# Nanobody design against a helical face of a Lachnospiraceae Hpt domain

A surface that mixes hydrophobic and charged side chains poses a double problem: a binder has to cover the nonpolar patch without leaving nearby charges cut off from both water and a partner. The target here, an Hpt domain-containing protein from Lachnospiraceae, presented such a surface, with phenylalanines, leucines and a valine among arginines, a lysine and aspartates. All structures and outcomes below reflect a computational model's reading of the interface, and none was measured in a laboratory.

Target sequence: MTLQELYEKLGGNYEGILERFGKEERIQRFVLLFLKDDSYDLFLGEFEKQNISEAFRAIHTLKGVCMNLGFEALFAPVNEITEALRREDLQKGEEWKESLVSEYKRHIELIRKYERECHGC

Starting nanobody: QVQLVESGGGLVQAGGSLRLSCAASRSISDFFAMGWYRQAPGKQRELVADITISGSTDYADSVKGRFTIARDNAKNTAYLQMNSLKPEDTAVYYCNANLLGESSSELWGQGTQVTVSS

The predicted pose of the binder on its target:
């Protein structure tokens, strides 16, 4: 699987991300680094404890990562939860949690498949 | 306009240490990533280390275990701690950053020379 094919499966904007980072090698490094990103797990842990301040910081960081990596499908639930927690609206955040979990798992699985199929990763 | 200013380069004996600093003219919380590249004479510029806004790091295989990248948002600075330096680490080291946002905004510093003598 190529990096462009990965972005097609993710529903991302490959051409826009290529313009942002210049070289496909840089995009590849940051996409693979996403597998090490702890913002999602931190968000879930803090959200479960109803620690709004720390949950917000975590989801807001994840929003920035998704925006810059062009993960548009994952960005959507991440952004909704970010805005809900900005207003301290835990109920609205909870409404979007299942969508977030589904899209995050899908992204991680596809990126891991890409990593296994990638020469020189 | 955003500027990156490197410091901490110099001449050091093999086995020694240096710490490079990259000071930004604005909050580095506005940066998706910061990193260090190096270019030896006659070679292409190569990645040394990257760190993202979430703290995830990546290193070139040749520096793993010897170099550590960190960012300090309070000081608007990224650091590269270089330990167990070798002659092959001799290069100009460039700070690099990517702004958060919709536009391409790769930033480069002017570079700092690191020379490792045997």
């Amino acid at each position: 699987m190529t990096l462009q094919e990965l972005y097609e499966k993710l529903g991302g904007n490959y051409e826009g991300i290529l313009e942002r980072f210049g070289k496909e090698e840089r995009i590849q490094r940051f996409v693979l680094l996403f597998l090490k990103d702890d913002s999602y797990d931190l968000f879930l842990g803090e959200f479960e404890k109803q620690n709004i301040s720390e949950a917000f910081r975590a989801i807001h960081t994840l929003k920035g990562v998704c925006m810059n990596l062009g993960f548009e499908a994952l960005f959507a639930p991440v952004n909704e939860i970010t805005e809900a927690l900005r207003r301290e609206d835990l109920q609205k955040g909870e409404e979007w949690k299942e969508s977030l979990v589904s899209e995050y798992k899908r992204h991680i699985e596809l990126i891991r498949k890409y990593e296994r199929e990638c020469h020189g990763c | 306009q955003v500027q990156l200013v490197e410091s901490g380069g110099g001449l050091v004996q093999a086995g020694g240490s240096l710490r490079l600093s990259c000071a930004a003219s604005r909050s580095i919380s506005d940066f998706f990533a910061m990193g260090w590249y190096r270019q030896a004479p006659g070679k292409q510029r190569e990645l040394v280390a990257d760190i993202t806004i979430s703290g995830s790091t990546d290193y070139a295989d040749s520096v793993k275990g010897r170099f550590t990248i960190a960012r300090d948002n309070a000081k608007n600075t990224a650091y590269l701690q270089m330990n167990s330096l070798k002659p092959e680490d001799t290069a100009v080291y460039y700070c690099n950053a990517n702004l958060l946002g919709e536009s391409s905004s790769e930033l480069w510093g002017q570079g700092t020379q690191v020379t490792v003598s045997s």

Numbering runs sequentially along each chain and follows no antibody scheme. Each mutant was made from the incumbent, the best nanobody so far, and compared with it.

## CDR1 and the hydrophobic patch

The first mutant changed Phe32 to Trp in CDR1 and Asn98 to Ile in CDR3. The pair was predicted to be tolerated, with no clear gain, so the starting design remained the incumbent. Binder Phe32 had rested against target Phe21, Phe30, Val65, Asn68 and Leu69. The larger indole reached target Leu33 but left Phe21 and Asn68. Binder Ile98 traded a hydrogen bond to target Arg26 for contact with Phe30, and binder Asp58 lost target Leu33. The gains and losses may have cancelled.

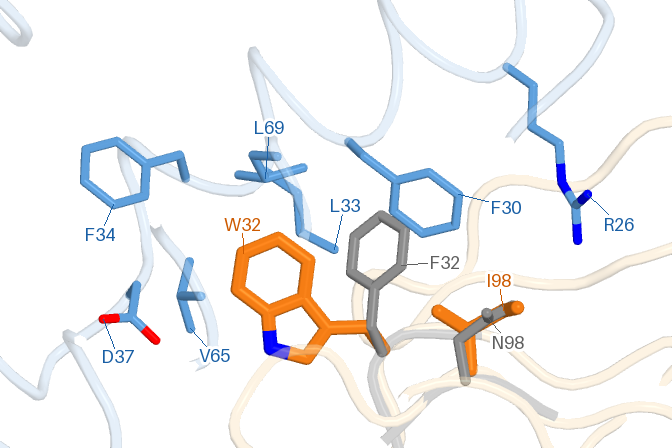
Phe32 to Trp and Asn98 to Ile near target Arg26, Phe30 and Val65, with the old binder laid onto the new pose (old side chains gray, new ones orange, target residues blue). The close-ups each come from a single predicted structure, whose polar contacts are dashed; the description keeps to bonds found in a majority of the models.

## CDR2, CDR3 and the basic rim

Ser56 to Ala in CDR2, together with Glu106 to Asp in CDR3, came out ahead in the prediction, and both edits were kept. Binder Ser56 had only grazed the target, whereas alanine settled against target Lys36. The shorter acid at 106 preserved the salt bridge to target Arg26, and the backbone of binder Gly101 gained a hydrogen bond to target Asn68. Neither edit could be credited alone.

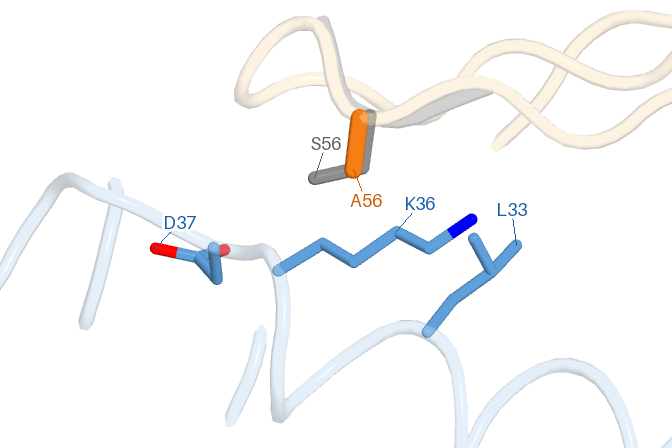
Ser56 to Ala beside target Leu33, Lys36 and Asp37.

Ala56 to Arg was predicted to be severely damaging and was dropped. The binder could no longer be placed reliably, so there were no new contacts to read. A long cation plausibly fitted poorly where a methyl group had lain against target Lys36.

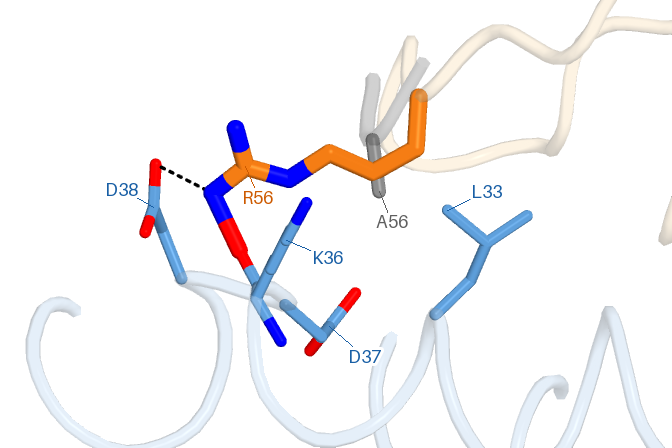
Ala56 to Arg near target Leu33, Lys36, Asp37 and Asp38.

## The loops around target Asn68 and Lys36

Predicted affinity was higher with Phe32 to Tyr and, in CDR3, Leu100 to Pro, making this mutant the incumbent. Tyrosine kept the same neighbors as phenylalanine. Binder Leu100 had lain against target Gly64 and Asn68, while proline only skimmed Arg20 and Asn68. Elsewhere, binder Ile53 gained target Gly64 and Val65, and binder Asn98 exchanged its hydrogen bond to target Arg26 for contact with Phe30. CDR3 also lost backbone hydrogen bonds to target Asn68 and Arg20, so the contacts offered no simple explanation.

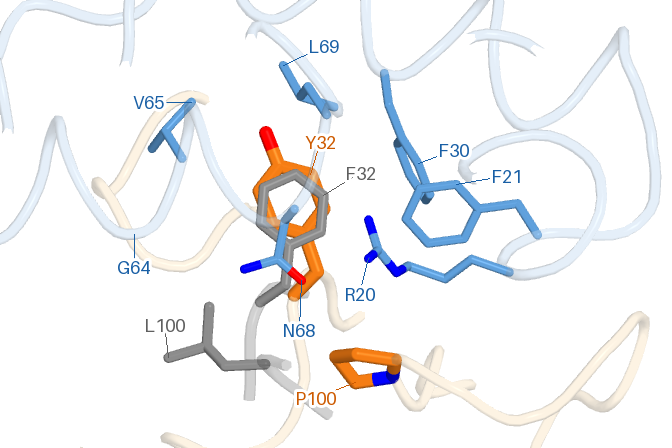
Phe32 to Tyr and Leu100 to Pro among target Phe21, Phe30, Gly64, Val65 and Asn68.

Combining Ala56 to Tyr with Gly101 to Asp was predicted to destabilize the complex greatly, and the incumbent stood. No dependable binding geometry emerged. Binder Gly101, in CDR3, had only brushed target Arg20, while Ala56 had sat against target Lys36. Crowding at 56 would also fit the arginine result, although the new acid may have contributed.

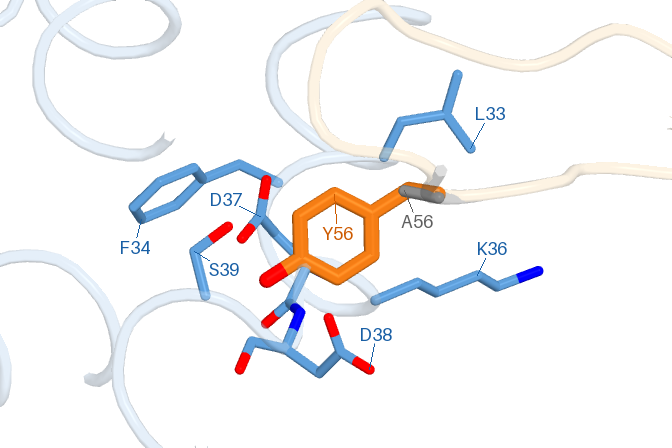
Ala56 to Tyr near target Leu33, Lys36 and Asp37, with the mutant laid onto the earlier design's pose.

## CDR2 along target Arg29 and Leu33

The mutant carrying Asp58 to Ile and Gly101 to Glu came out behind in the prediction and was set aside. Binder Asp58 had touched target Leu33 and formed a salt bridge with Lys36. Isoleucine kept Leu33 and reached Arg29, but could not pair with a charge. Binder Glu101 found no steady partner. Binder Thr52 gained target Phe30 and binder Asn96 bonded to target Arg26, yet the packing of binder Ile53 and Asn98 was lost. Together with the missing salt bridge, that may have outweighed the gains.

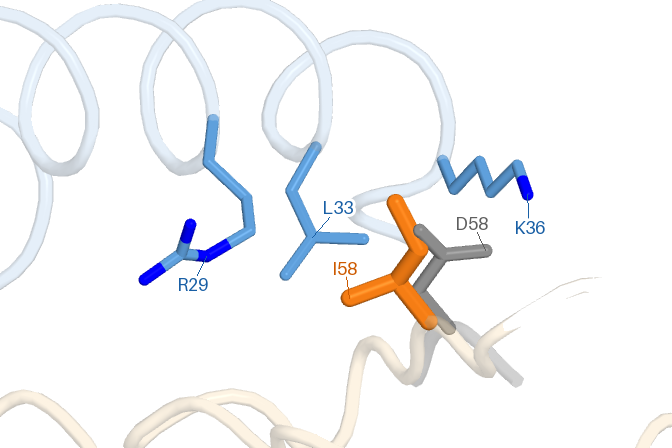
Asp58 to Ile beside target Arg29, Leu33 and Lys36.

Asp50 to Arg, a single edit in CDR2, was predicted to impair binding severely and was not kept. Binder Asp50 had formed a salt bridge with target Arg29. The mutant's placement was uncertain, but reversing the charge probably turned attraction into repulsion.

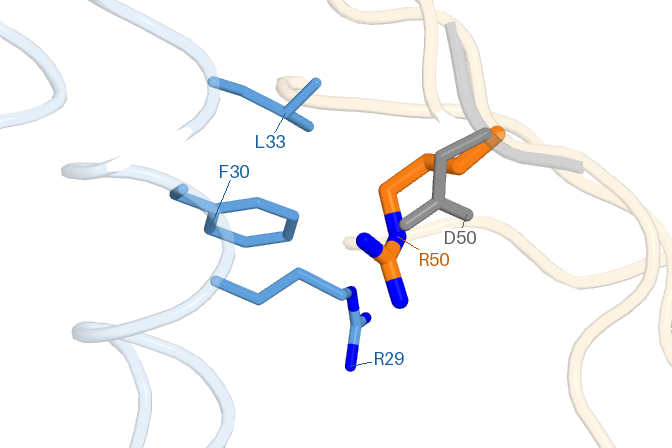
Asp50 to Arg near target Arg29, Phe30 and Leu33, with the mutant laid onto the earlier design's pose.

With Asp50 to Tyr and, in CDR3, Ser103 to Arg, predicted affinity was far lower, leaving the incumbent unchanged. Tyrosine touched target Phe30 but gave up the Arg29 salt bridge. Binder Arg103 lost serine's hydrogen bond to the backbone of target Glu19 and scarcely reached Arg20. Both replacements at 50 were consistent with a need for the acid, though this mutant did not isolate it.

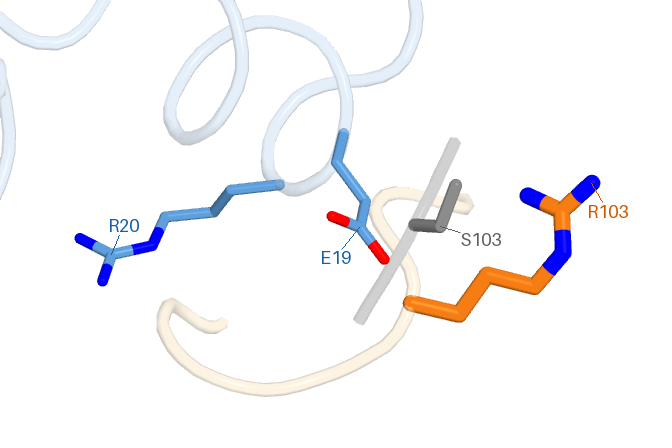
Ser103 to Arg beside target Glu19 and Arg20.

## The patch around target Val65

Tyr32 to His with Pro100 to Gln fell far behind in the prediction and was discarded. The model found no trustworthy arrangement of the chains. A smaller, more polar ring probably suited target Phe21, Phe30 and Val65 less well, but replacing the lightly engaged proline could also have altered CDR3.

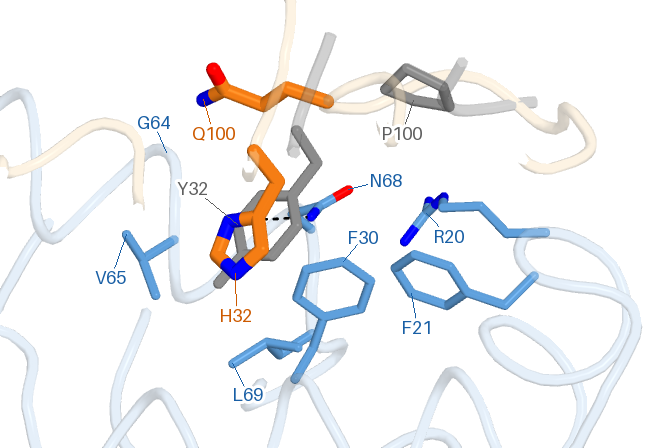
Tyr32 to His and Pro100 to Gln near target Phe21, Phe30, Val65 and Asn68.

Ile53 to Thr in CDR2, paired with Gly101 to Tyr, was predicted to be highly damaging, and neither edit survived. The binding mode was again unresolved. Threonine offered less nonpolar surface where isoleucine had met target Gly64 and Val65, while tyrosine replaced a flexible glycine near target Arg20. Either could have been responsible.

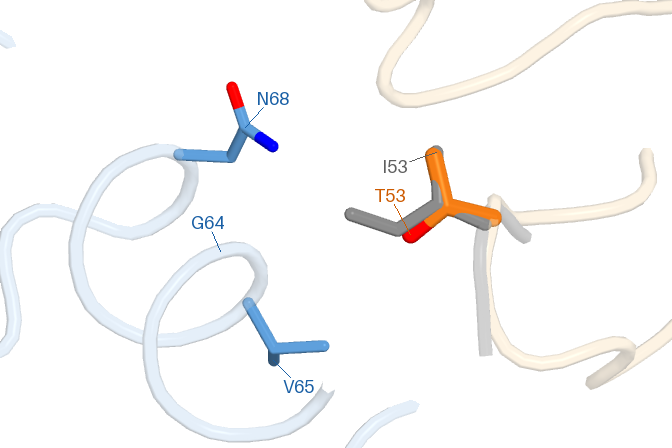
Ile53 to Thr beside target Gly64, Val65 and Asn68.

Tyr32 to Phe, on its own, was predicted to improve binding and gave the next incumbent. The ring kept the same target neighbors, while binder Ile53 lost target Gly64 and Val65 and binder Asn98 lost target Phe30. Those changes did not explain the gain; perhaps the hydroxyl had been costly to bury. The reversal implied that Pro100 had supplied the advantage when it arrived with Tyr32.

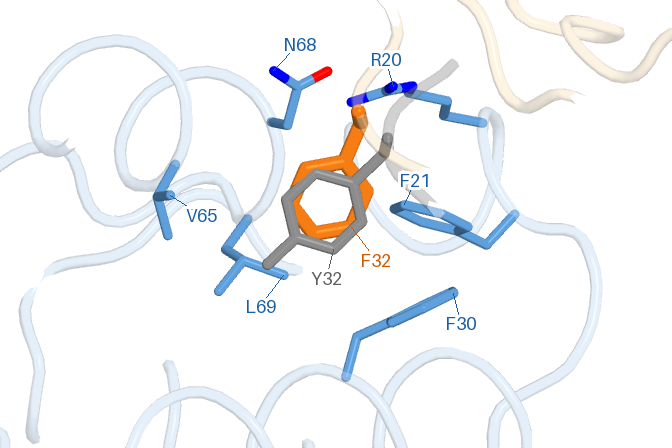
Tyr32 to Phe among target Phe21, Phe30, Val65, Asn68 and Leu69.

## The polar edges of the site

Ser103 to Met and Asp106 to Pro, both in CDR3, were predicted to destabilize the complex strongly and were dropped. Binder Ser103 had touched target Glu19, and binder Asp106 had paired with target Arg26. The mutant could not be positioned with confidence. Proline removed the charge and restricted the backbone, a plausible cause that could not be separated from the methionine.

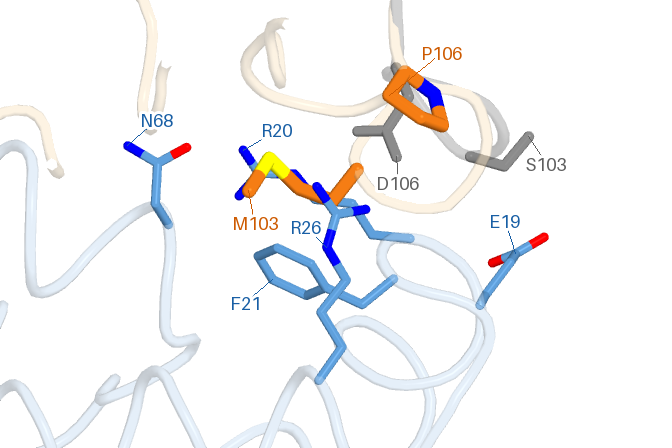
Ser103 to Met and Asp106 to Pro near target Glu19, Arg20 and Arg26, with the mutant laid onto the earlier design's pose.

For Phe32 to Leu with Ser54 to Tyr in CDR2, predicted affinity was much lower, and the incumbent held. The nanobody adopted a different orientation. Leucine retained only target Val65 as a packing partner, with a backbone hydrogen bond to Asn68. Binder Ser54 had hydrogen-bonded to target Asp37, whereas tyrosine lay against Arg20, Met67 and Asn68. Losing the broad ring at 32, the polar contact at 54, or both may have unseated the binder.

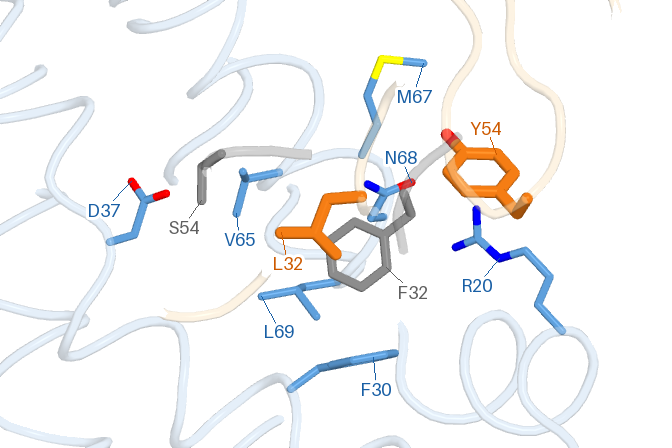
Phe32 to Leu and Ser54 to Tyr with target Arg20, Phe30, Asp37, Val65, Met67 and Asn68.

The triple mutant Asp58 to Pro, Asn98 to Glu and Ser103 to Pro came out far behind in the prediction and was not adopted. These binder positions had met target Leu33, Arg20 and Phe21, and Glu19, respectively. Now the nanobody sat elsewhere: its Glu98 formed salt bridges with target Lys9 and Lys113, its Pro58 touched target Gly11, and its Pro103 met target Lys113 and Arg116. New ion pairs on another surface apparently did not replace the original interface.

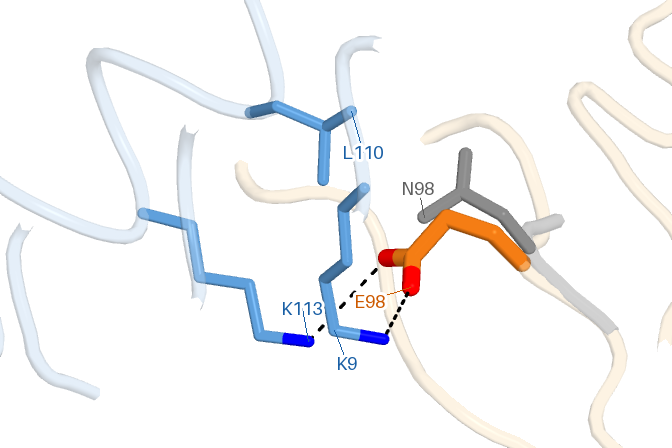
Asn98 to Glu with target Lys9, Leu110 and Lys113, with the old binder laid onto the new pose.

## CDR3 beside target Phe21 and Phe30

Asn98 to Leu with Gly101 to Gln was predicted to be advantageous, and both edits entered the incumbent. Binder Asn98 had hydrogen-bonded to target Arg20 and touched Phe21. Leucine gave up that bond and nestled against target Phe21, Arg26 and Phe30, plausibly a better match for the aromatic rings. Binder Gln101 bonded to target Asn68 through its backbone, so the role of its side chain was unclear.

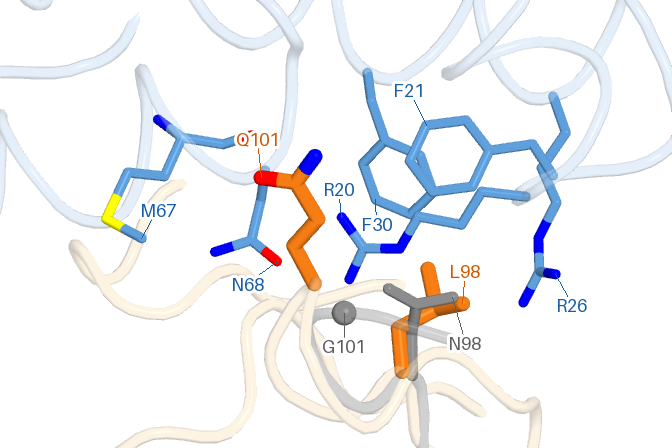
Asn98 to Leu and Gly101 to Gln near target Phe21, Arg26, Phe30 and Asn68.

## The acidic edge and the CDR3 tip

Ser54 to Arg with Gln101 to Gly was predicted to impair binding greatly, so the incumbent stayed. Arginine lay against target Asp37 without serine's hydrogen bond and formed no salt bridge. Binder position 101 lost its backbone bond to target Asn68, and binder Leu99 lost one to target Arg20. Polar contacts thus seemed to have been surrendered for little return.

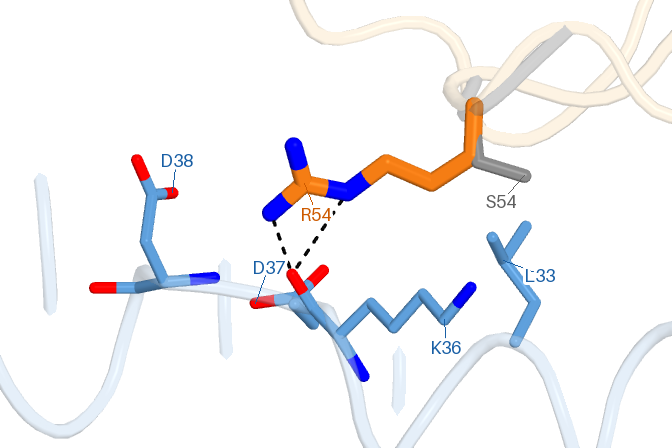
Ser54 to Arg near target Lys36, Asp37 and Asp38, with the old binder laid onto the new pose.

Ser54 to Arg, Pro100 to Leu and Gln101 to Gly together were predicted to stabilize the complex, and all were kept. Binder Arg54 replaced serine's hydrogen bond with a salt bridge to target Asp38 and rested against Asp37 and Thr61. Where proline had hardly engaged, binder Leu100 covered target Gly64 and Val65, and the backbones of binder Leu99 and Gly101 bonded to target Asn68. Binder Tyr37 gained a hydrogen bond to target Arg26, and binder Ile53 reached target Thr61. In exchange, binder Phe32, Leu98 and Leu99 lost target Phe21, Arg26 and Arg20, respectively.

Only Leu100 distinguished this mutant from the previous one, so it made the difference in this background. Since proline had been favored earlier, the preference at 100 appeared to depend on the surrounding residues.

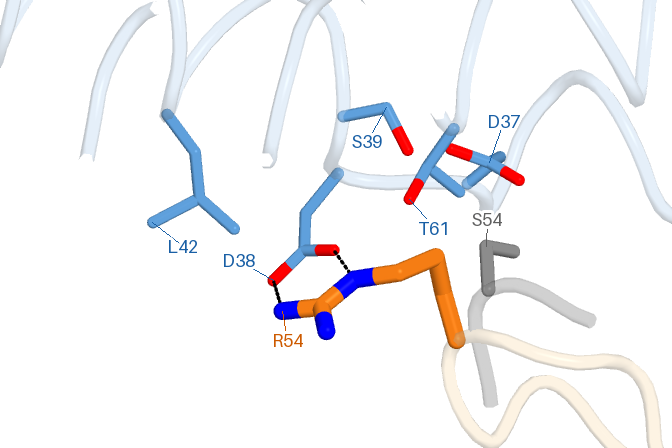
Ser54 to Arg among target Asp37, Asp38, Ser39, Leu42 and Thr61.

## The whole interface

That last mutant was the best design overall, far ahead of the start in the prediction and with a confidently modelled interface. Its net edits were Ser54 to Arg, Ser56 to Ala, Asn98 to Leu and Glu106 to Asp.

Final nanobody: QVQLVESGGGLVQAGGSLRLSCAASRSISDFFAMGWYRQAPGKQRELVADITIRGATDYADSVKGRFTIARDNAKNTAYLQMNSLKPEDTAVYYCNALLLGESSSDLWGQGTQVTVSS

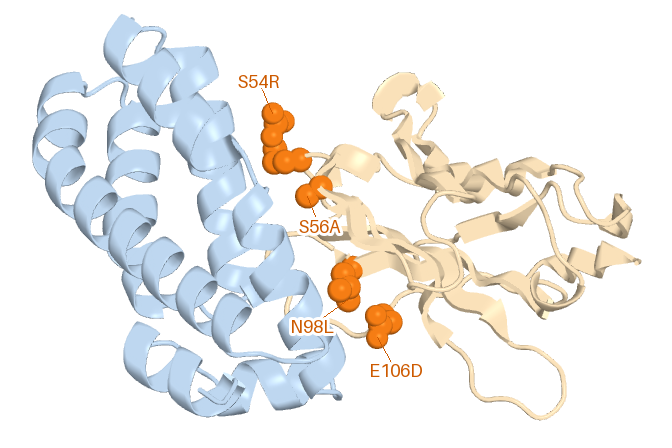
The final complex, with the target pale blue, the binder pale orange and the side chains that differ from the start as orange spheres.

The predictions favored a hydrophobic center: binder Phe32 against target Phe30, Val65 and Leu69, and binder Leu98 against target Phe21 and Phe30. Phenylalanine was preferred to tyrosine at 32, while tryptophan was tolerated in a paired edit. Around that center, they favored acids at binder 50 and 106, facing target Arg29 and Arg26, supported by hydrogen bonds from binder Tyr37 and Asn96. A small residue suited binder 56, beside target Lys36. Binder Arg54 reached target Asp38 only when accompanied by Leu100, with the CDR3 backbone bonded to target Asn68.

The clearest things to avoid were arginines at binder 50 and 56. Combined edits also argued, less directly, against bulk at 56, histidine or leucine at 32, and removal of the acids at 50, 58 or 106. At binder 54, 100 and 101, the predictions favored a particular combination, so those positions are best evaluated together.